The binder, a nanobody, covers a stretch of β-sheet and the neighbouring loops on a WGR domain-containing protein from a Chromatiales bacterium. This surface mixes hydrophobic and charged side chains and includes part of the target's C-terminal tail.

Target sequence: MIRWRSDDHYYLADLHQDLFGQWILLQAWGSLYSERGNLRRTPVDSKEAGLKRLRQIATRRKTRGYRLVDTTTSAPDPQGRSQ

Starting nanobody: DVQLVESGGGLVQAGGSLRLSCAASGFTFRLVYDYWGRQAPGKGREWVSGIDVGTGSTAYASSVKGRFTISRDNAKNTLYLQMNNLKPEDTALYYCVKEAFYPGGLIRSGGIFYYWGQGTQVTVSS

Modelled complex:
Amino acid sequence: MIRWRSDDHYYLADLHQDLFGQWILLQAWGSLYSERGNLRRTPVDSKEAGLKRLRQIATRRKTRGYRLVDTTTSAPDPQGRSQ
Amino acid sequence: DVQLVESGGGLVQAGGSLRLSCAASGFTFRLVYDYWGRQAPGKGREWVSGIDVGTGSTAYASSVKGRFTISRDNAKNTLYLQMNNLKPEDTALYYCVKEAFYPGGLIRSGGIFYYWGQGTQVTVSS
Repeated sequence: MIRWRSDDHYYLADLHQDLFGQWILLQAWGSLYSERGNLRRTPVDSKEAGLKRLRQIATRRKTRGYRLVDTTTSAPDPQGRSQ
Repeated sequence: DVQLVESGGGLVQAGGSLRLSCAASGFTFRLVYDYWGRQAPGKGREWVSGIDVGTGSTAYASSVKGRFTISRDNAKNTLYLQMNNLKPEDTALYYCVKEAFYPGGLIRSGGIFYYWGQGTQVTVSS
């Protein structure tokens, strides 16, 4: 998961495989002071296609004055299954 | 405490219909996507159908397209699968999966989380 922040907004981008191996690009953005934000889930054809989209997003965030905050892995799984 | 409970399975003759339900409770995360998957004895998991929670866009595996319909009641947060013209090869344990997104905070990193129930058995006799 990659995170960018401005003074009052955040942007997140994550590239992952779902439980069935489909590559998913997830994007989320909004105000740091609001619990509501925007979310976009986009299936992509391959890891390489997803990485290309991530590079384009990163370029746009830098151009818009966002600073990079976190490039680390996905969060720990709080629950692997519901039982 | 996240709980998913599937229901509506049973024994049915080929050509018959069943309607599966997946009731969800205890979610505090933003739900992104809902799935139906199935697993026959001795086989791997098979994706059956999915629906985007935000847009309502649906998708189906080729083996079920035209026979199965996924839908969602947003007010009840309940997922459905209408199964028509059932075949013996549809025999499996059917389970719902919910994809949730947590944007993260000061204490924890954000991430993508998957939740699924124990499933409901569908058995189609010839």

All structures and binding effects here come from calculation, not experiment. Residues are numbered sequentially along each chain, not by an antibody scheme. Mutations are always in the binder, and each mutant is compared with the parent sequence, the best design up to that point.

## Mutant 1

F101->I/S109->R/G110->S/F113->Y alters CDR3. F101 lies against target M1, L12, L26, A28 and L39, while S109 grazes target R3, D70 and A75. G110 makes a backbone hydrogen bond with target A75, and F113 rests on target A75, D77 and P78. Predicted binding is weaker. No reliable pose emerges, so the loss cannot be traced to one mutation.

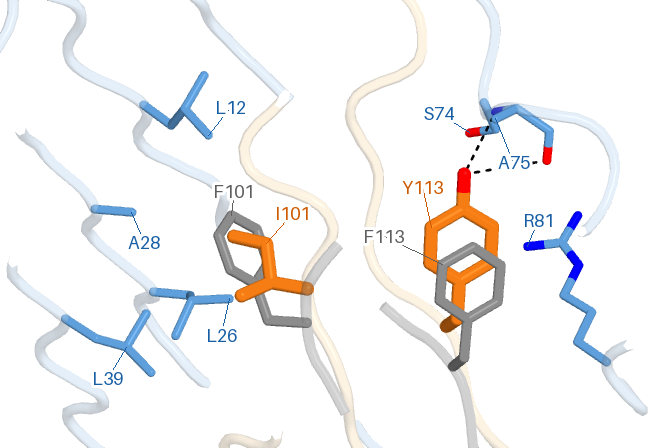
F101->I and F113->Y near target L12, L26, L39 and A75, with old side chains gray, new ones orange and target residues blue. In every panel, a dashed line is a polar contact in that particular model; the text counts only contacts that most of the models share.

## Mutant 2

In R30->L/F101->Y/R108->N/G110->L, the CDR1 residue R30 starts out hydrogen-bonded to the backbone of target G37 and lying on target L39. R108 has no lasting contact, and F101 and G110 sit as before. The combination is computed to be unfavorable, and its placement is uncertain. Leucine cannot supply the arginine's hydrogen bond, which may contribute.

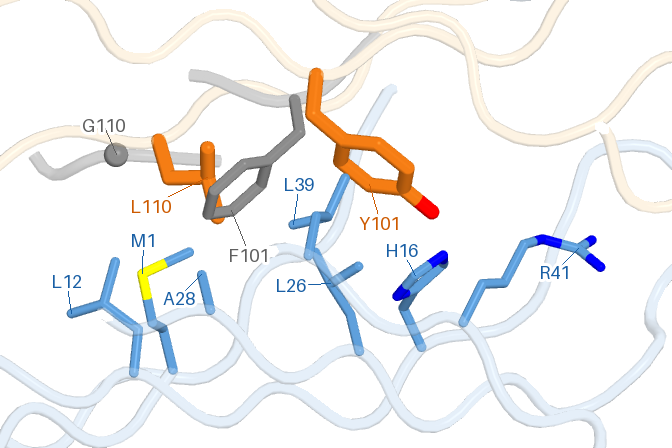
F101->Y and G110->L with target M1, L12, L26 and L39.

## Mutant 3

D52->G/G110->D/F113->Y/Y115->V pairs a CDR2 mutation with others in CDR3. D52 just reaches target R41, G110 and F113 meet target A75, and Y115 lies on target Q79. This mutant is predicted to bind more weakly. With no dependable model of the complex, the cause stays open.

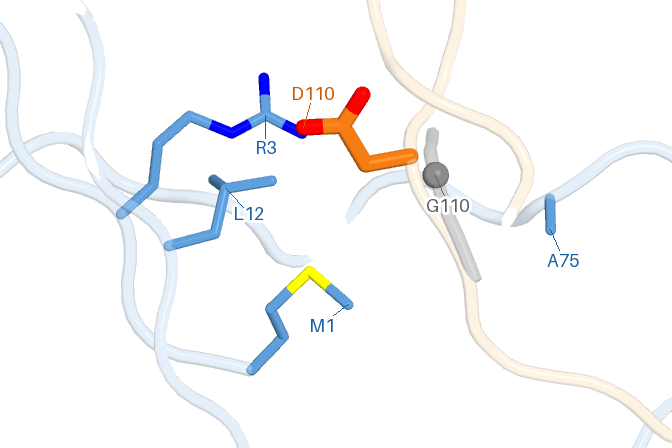
G110->D beside target M1, R3, L12 and A75.

## Mutant 4

P103->I/S109->N replaces a proline whose backbone hydrogen-bonds to target R3 and a serine at the fringe of the interface. Predicted binding is stronger, and this becomes the parent sequence. I103 settles on target Y10 and L12, while N109 only brushes target R3, T72 and T73. Binder R108 now reaches target Y10 and the L32 backbone, and binder F29 meets target P78. Added hydrophobic cover on the sheet is a plausible reason, though neither mutation is tested alone.

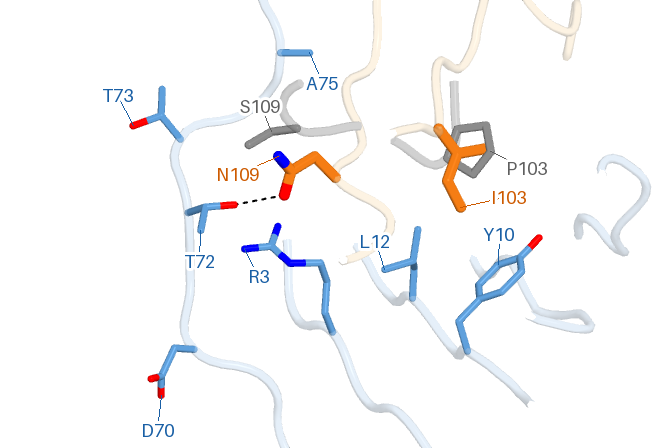
P103->I and S109->N near target R3, Y10, L12, T72 and T73.

## Mutant 5

F101->G removes the ring that covers target L12, L26, A28 and L39. The mutant is predicted to bind much more weakly, and no convincing pose is found. This single mutation shows that the position matters, probably because glycine leaves the hydrophobic patch bare and loosens CDR3.

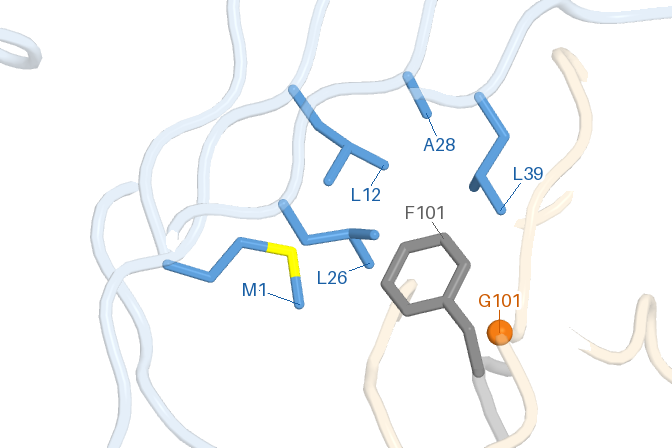
F101->G over target L12, L26, A28 and L39.

## Mutant 6

F101->Y/G110->E adds a hydroxyl to that same ring and replaces a glycine now only skimming target M1, S74 and A75. The pair is computed to be unfavorable. Y101 keeps target L12, L26 and L39, and E110 lies on target L12 and forms a salt bridge with R3. However, hydrogen bonds from binder E99 to target H16 and from binder R108 to target L32 disappear. The new charge pair apparently does not repay the disturbance.

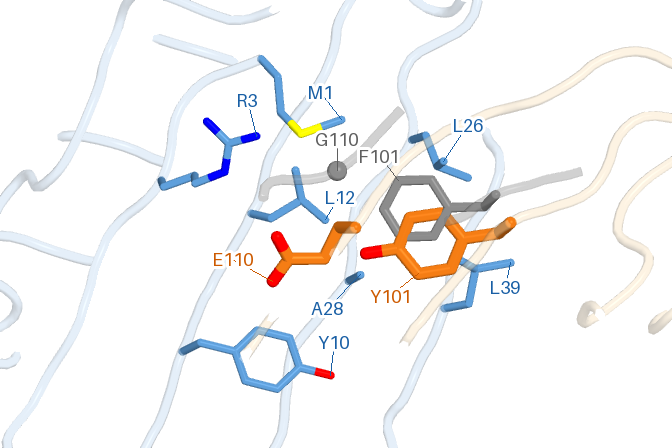
F101->Y and G110->E with target R3, L12, L26 and L39.

## Mutant 7

F101->A/F113->D takes away the ring on the leucine patch and another that rests on target D77. Predicted binding is far weaker. A101 makes no stable contact, and D113 barely reaches the tail around target D77 and R81. The binder shifts, losing its hold on target Y10 and P78. As with glycine, position 101 is probably too small, and an aspartate near target D77 may add repulsion.

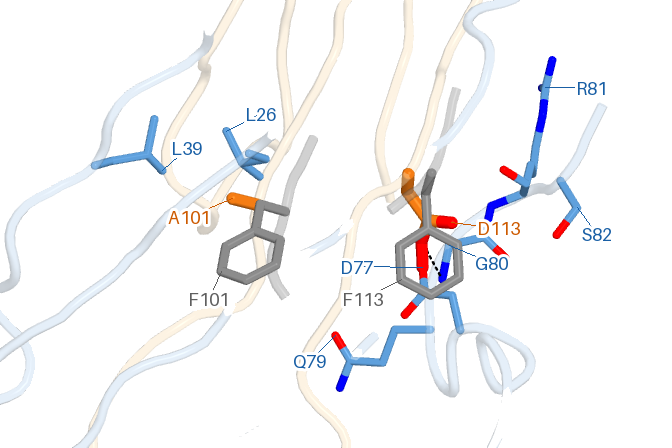
F101->A and F113->D with target L26, L39, D77 and R81.

## Mutant 8

G110->S gives a small polar side chain to the glycine near target M1, S74 and A75. The mutation is computed to be favorable and joins the parent sequence. S110 touches target M1 and hydrogen-bonds to R3 through both backbone and side chain. Binder I107 gains a backbone hydrogen bond to target R3 and contacts with Y10 and L12, while binder R108 leaves target Y10 and L32. Serine seems to anchor the loop at R3 with little bulk. Its presence in mutant 1 shows how a group can hide a useful mutation.

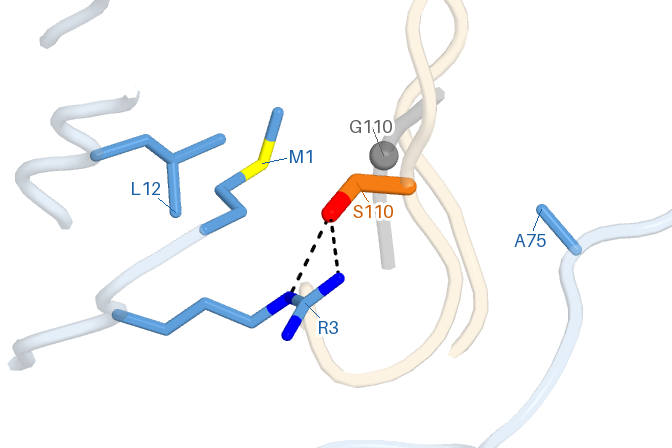
G110->S beside target M1, R3, L12 and A75.

## Mutant 9

Y33->F/R108->F changes a CDR1 tyrosine lying on target R41 and an arginine whose backbone now hydrogen-bonds to target T72. Predicted binding is weaker. F33 still lies on R41, while F108 touches target V69 but lacks the bonds to T72. Losing that tie is a likely cost, although the missing tyrosine hydroxyl could also matter.

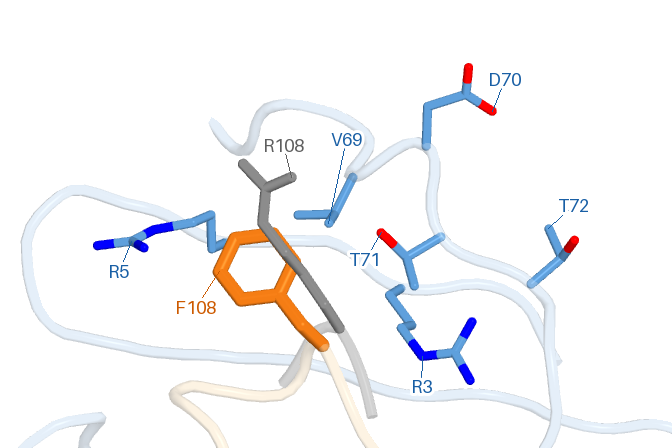
R108->F near target V69, D70, T71 and T72.

## Mutant 10

Y35->L/Y102->I/S110->I/I112->V spans CDR1 and CDR3. Y35 hydrogen-bonds to target D18 and R41 and contacts F20, and Y102 grazes target P76. S110 holds target R3, and I112 covers target M1, H16 and L26. The set is computed to be strongly unfavorable, and the binder moves. L35 keeps only target F20, I102 loses contact, I110 lies on target M1 and L12, and V112 lets go of M1. Hydrophobic side chains cannot replace the hydrogen bonds at 35 and 110, which probably explains much of the drop.

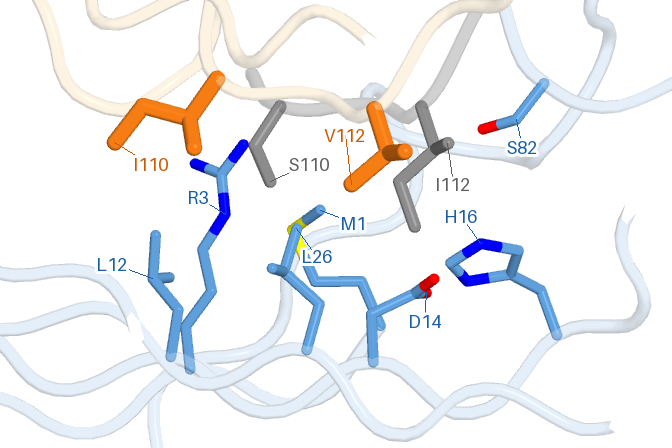
S110->I and I112->V with target M1, R3, L12, H16 and L26.

## Mutant 11

F101->L/G105->D/L106->G/F113->Y stays within CDR3. F101 covers target M1 and the leucine patch, G105 has no steady partner, L106 grazes target R5, and F113 meets target D77, R81 and S82. The mutant is predicted to bind more tightly and becomes the parent sequence. L101 contacts just target L26. The others touch only lightly: D105 at target T72, G106 at L32, and Y113 at A75 and P76. These sparser contacts do not explain the gain, but leucine evidently suffices at 101 in this setting.

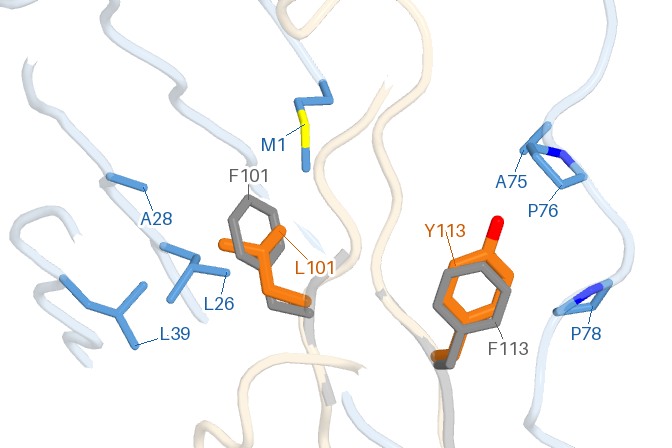
F101->L and F113->Y with target L26, L39, A75 and P76.

## Mutant 12

Y115->F removes the hydroxyl from a ring lying on target Q79 and G80. Predicted binding is essentially unchanged, and the parent sequence stays. F115 only brushes G80, suggesting that this contact with the tail contributes little.

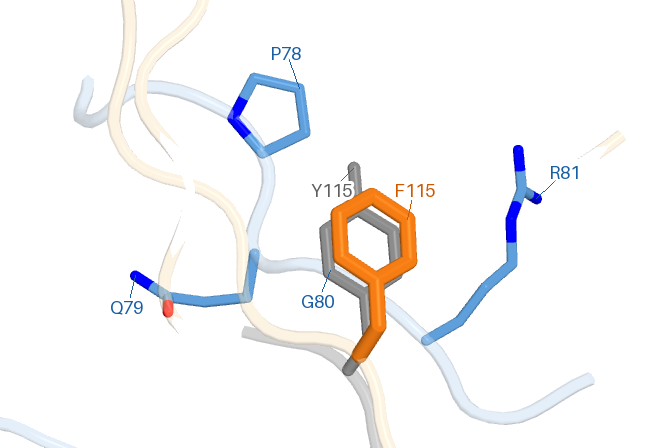
Y115->F beside target P78, Q79, G80 and R81.

## Mutant 13

I107->P replaces a residue that covers target Y10, L12 and V69 and hydrogen-bonds to R3 through its backbone. The mutation is computed to be unfavorable. P107 merely grazes target D70. Binder S110 also loses its backbone bond to target R3, and binder R108 leaves target V69. Proline lacks a backbone NH and restricts the chain, so it probably pulls this segment out of position.

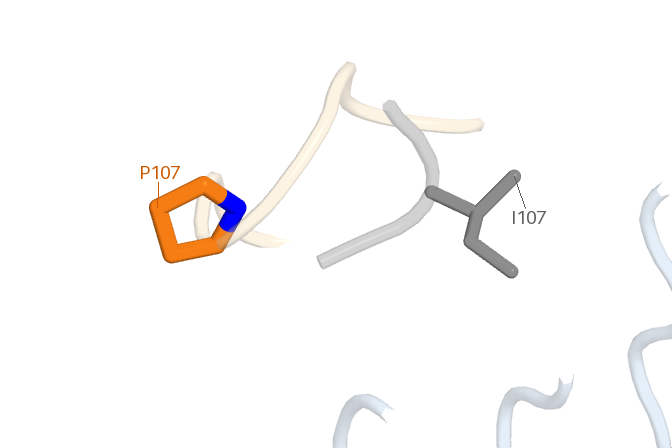
I107->P, with the old binder laid onto the new pose and no target residue close enough to draw.

## Mutant 14

R30->I/Y114->P changes the arginine at target G37 and L39, along with a tyrosine that hydrogen-bonds to target H16 and lies on D18 and L19. Predicted binding is much weaker, and the complex has no trustworthy pose. Both side chains lose their ability to hydrogen-bond, and proline may distort the base of CDR3, but these effects cannot be separated.

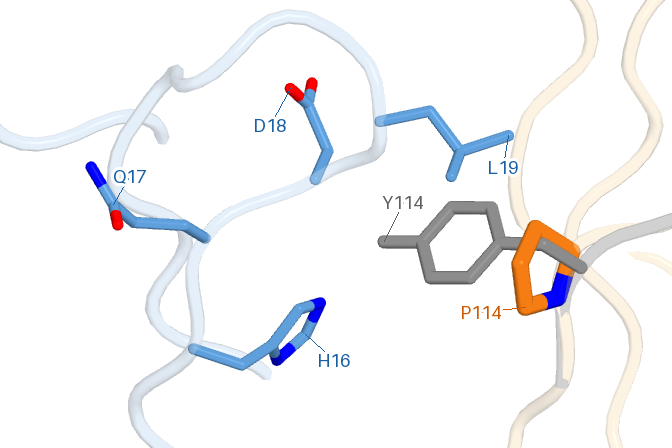
Y114->P near target H16, D18 and L19, with the mutant laid onto the parent's pose.

## Mutant 15

F29->S/N109->L involves a CDR1 residue now without a steady partner and an asparagine skimming the target from T72 to P76. The mutant is predicted to bind more weakly. Neither new residue makes lasting contact. Binder S110 gains target M1, but binder I103 loses target L12, and binder I107 loses target R3 and Y10. The effect looks indirect, perhaps through the shape of CDR3.

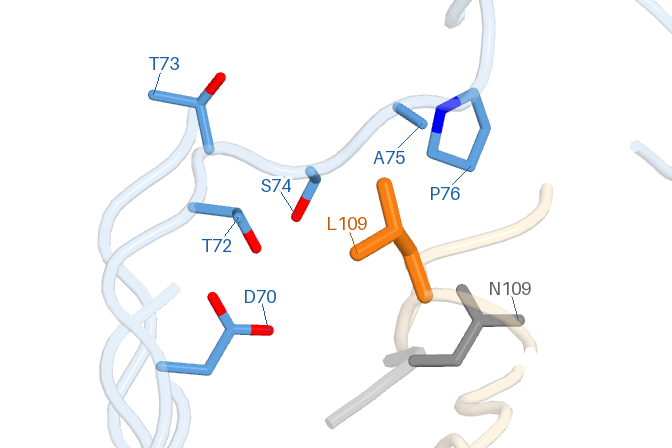
N109->L near target T72, T73, S74, A75 and P76.

## Mutant 16

In Y102->L/R108->Y/S110->A/I112->P, the original residues all engage the target: Y102 at P76, R108 at V69 and T72, S110 at R3, and I112 at M1, D14, H16 and L26. The combination is computed to be highly unfavorable. L102 loses contact, Y108 moves to target Y10, A28 and G37, A110 barely reaches target M1 and R3, and P112 keeps only target H16 and L26. Binder I103 leaves target Y10 and L12, and binder R30 leaves target L39. The loop appears to rearrange, and a new backbone bond from binder N109 to target R3 does not compensate.

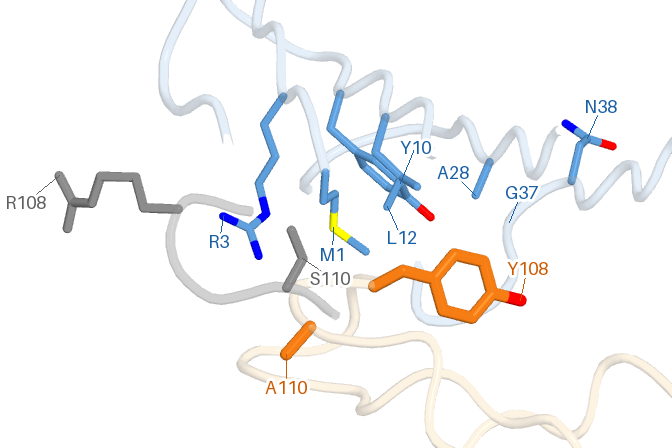
R108->Y and S110->A with target R3, Y10, A28 and G37, the old binder laid onto the new pose.

## Mutant 17

T28->M/F29->Q/E99->D/I112->K changes CDR1 residues with no steady contact, plus I112, which spans target M1, D14, H16 and L26, and E99, which hydrogen-bonds to target H16 and forms a salt bridge with R41. Predicted binding is weaker. M28 and Q29 remain unengaged, D99 only grazes target R41, and K112 retains target H16 and L26. Aspartate is probably too short to bridge H16 and R41, and lysine may suit the partly hydrophobic site poorly.

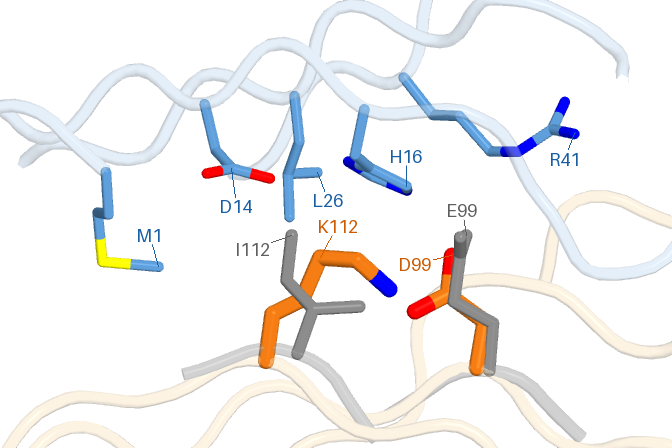
E99->D and I112->K with target M1, D14, H16, L26 and R41.

## What this target wants

The best design is mutant 11, which carries F101->L/P103->I/G105->D/L106->G/S109->N/G110->S/F113->Y relative to the start. It is predicted to bind far more tightly, with a confidently modelled interface.

Final nanobody: DVQLVESGGGLVQAGGSLRLSCAASGFTFRLVYDYWGRQAPGKGREWVSGIDVGTGSTAYASSVKGRFTISRDNAKNTLYLQMNNLKPEDTALYYCVKEALYIGDGIRNSGIYYYWGQGTQVTVSS

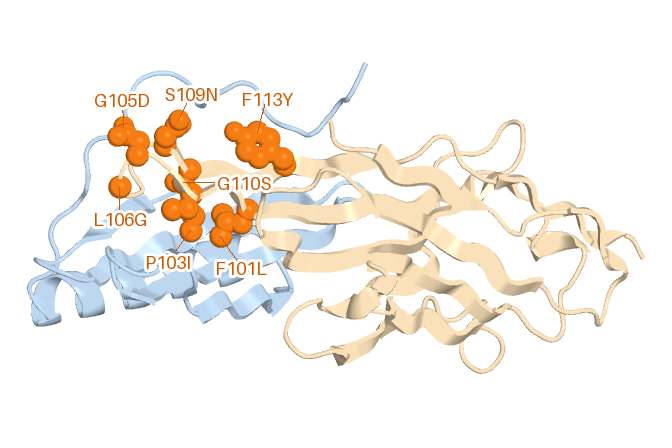
The whole final complex, with the target pale blue, the binder pale orange and side chains that differ from the start as orange spheres.

The predictions favor hydrophobic cover across the target's sheet: leucine at binder position 101 on L26, isoleucines at 103 and 107 on Y10 and L12, and isoleucine at 112 between M1, H16 and L26. The target's F20 and L19 are covered by binder W47, Y95, V97 and W116.

Around this core, they favor well-placed hydrogen bonds. Binder S110 and the I107 backbone hold target R3, binder E99 bridges target H16 and R41, and binder Y35 links target D18 and R41. Binder Y114, R30 and R108 reach target H16, G37 and T72, respectively. Support is clearest at 101, 107 and 110, where single mutations change predicted binding, and the other preferences rest on grouped mutations or contacts alone.

The predictions argue against glycine or alanine at 101, bulky or acidic residues at 110, a shorter acid at 99, and proline at 107, 112 or 114. Position 115, against the target's tail, accepts either tyrosine or phenylalanine.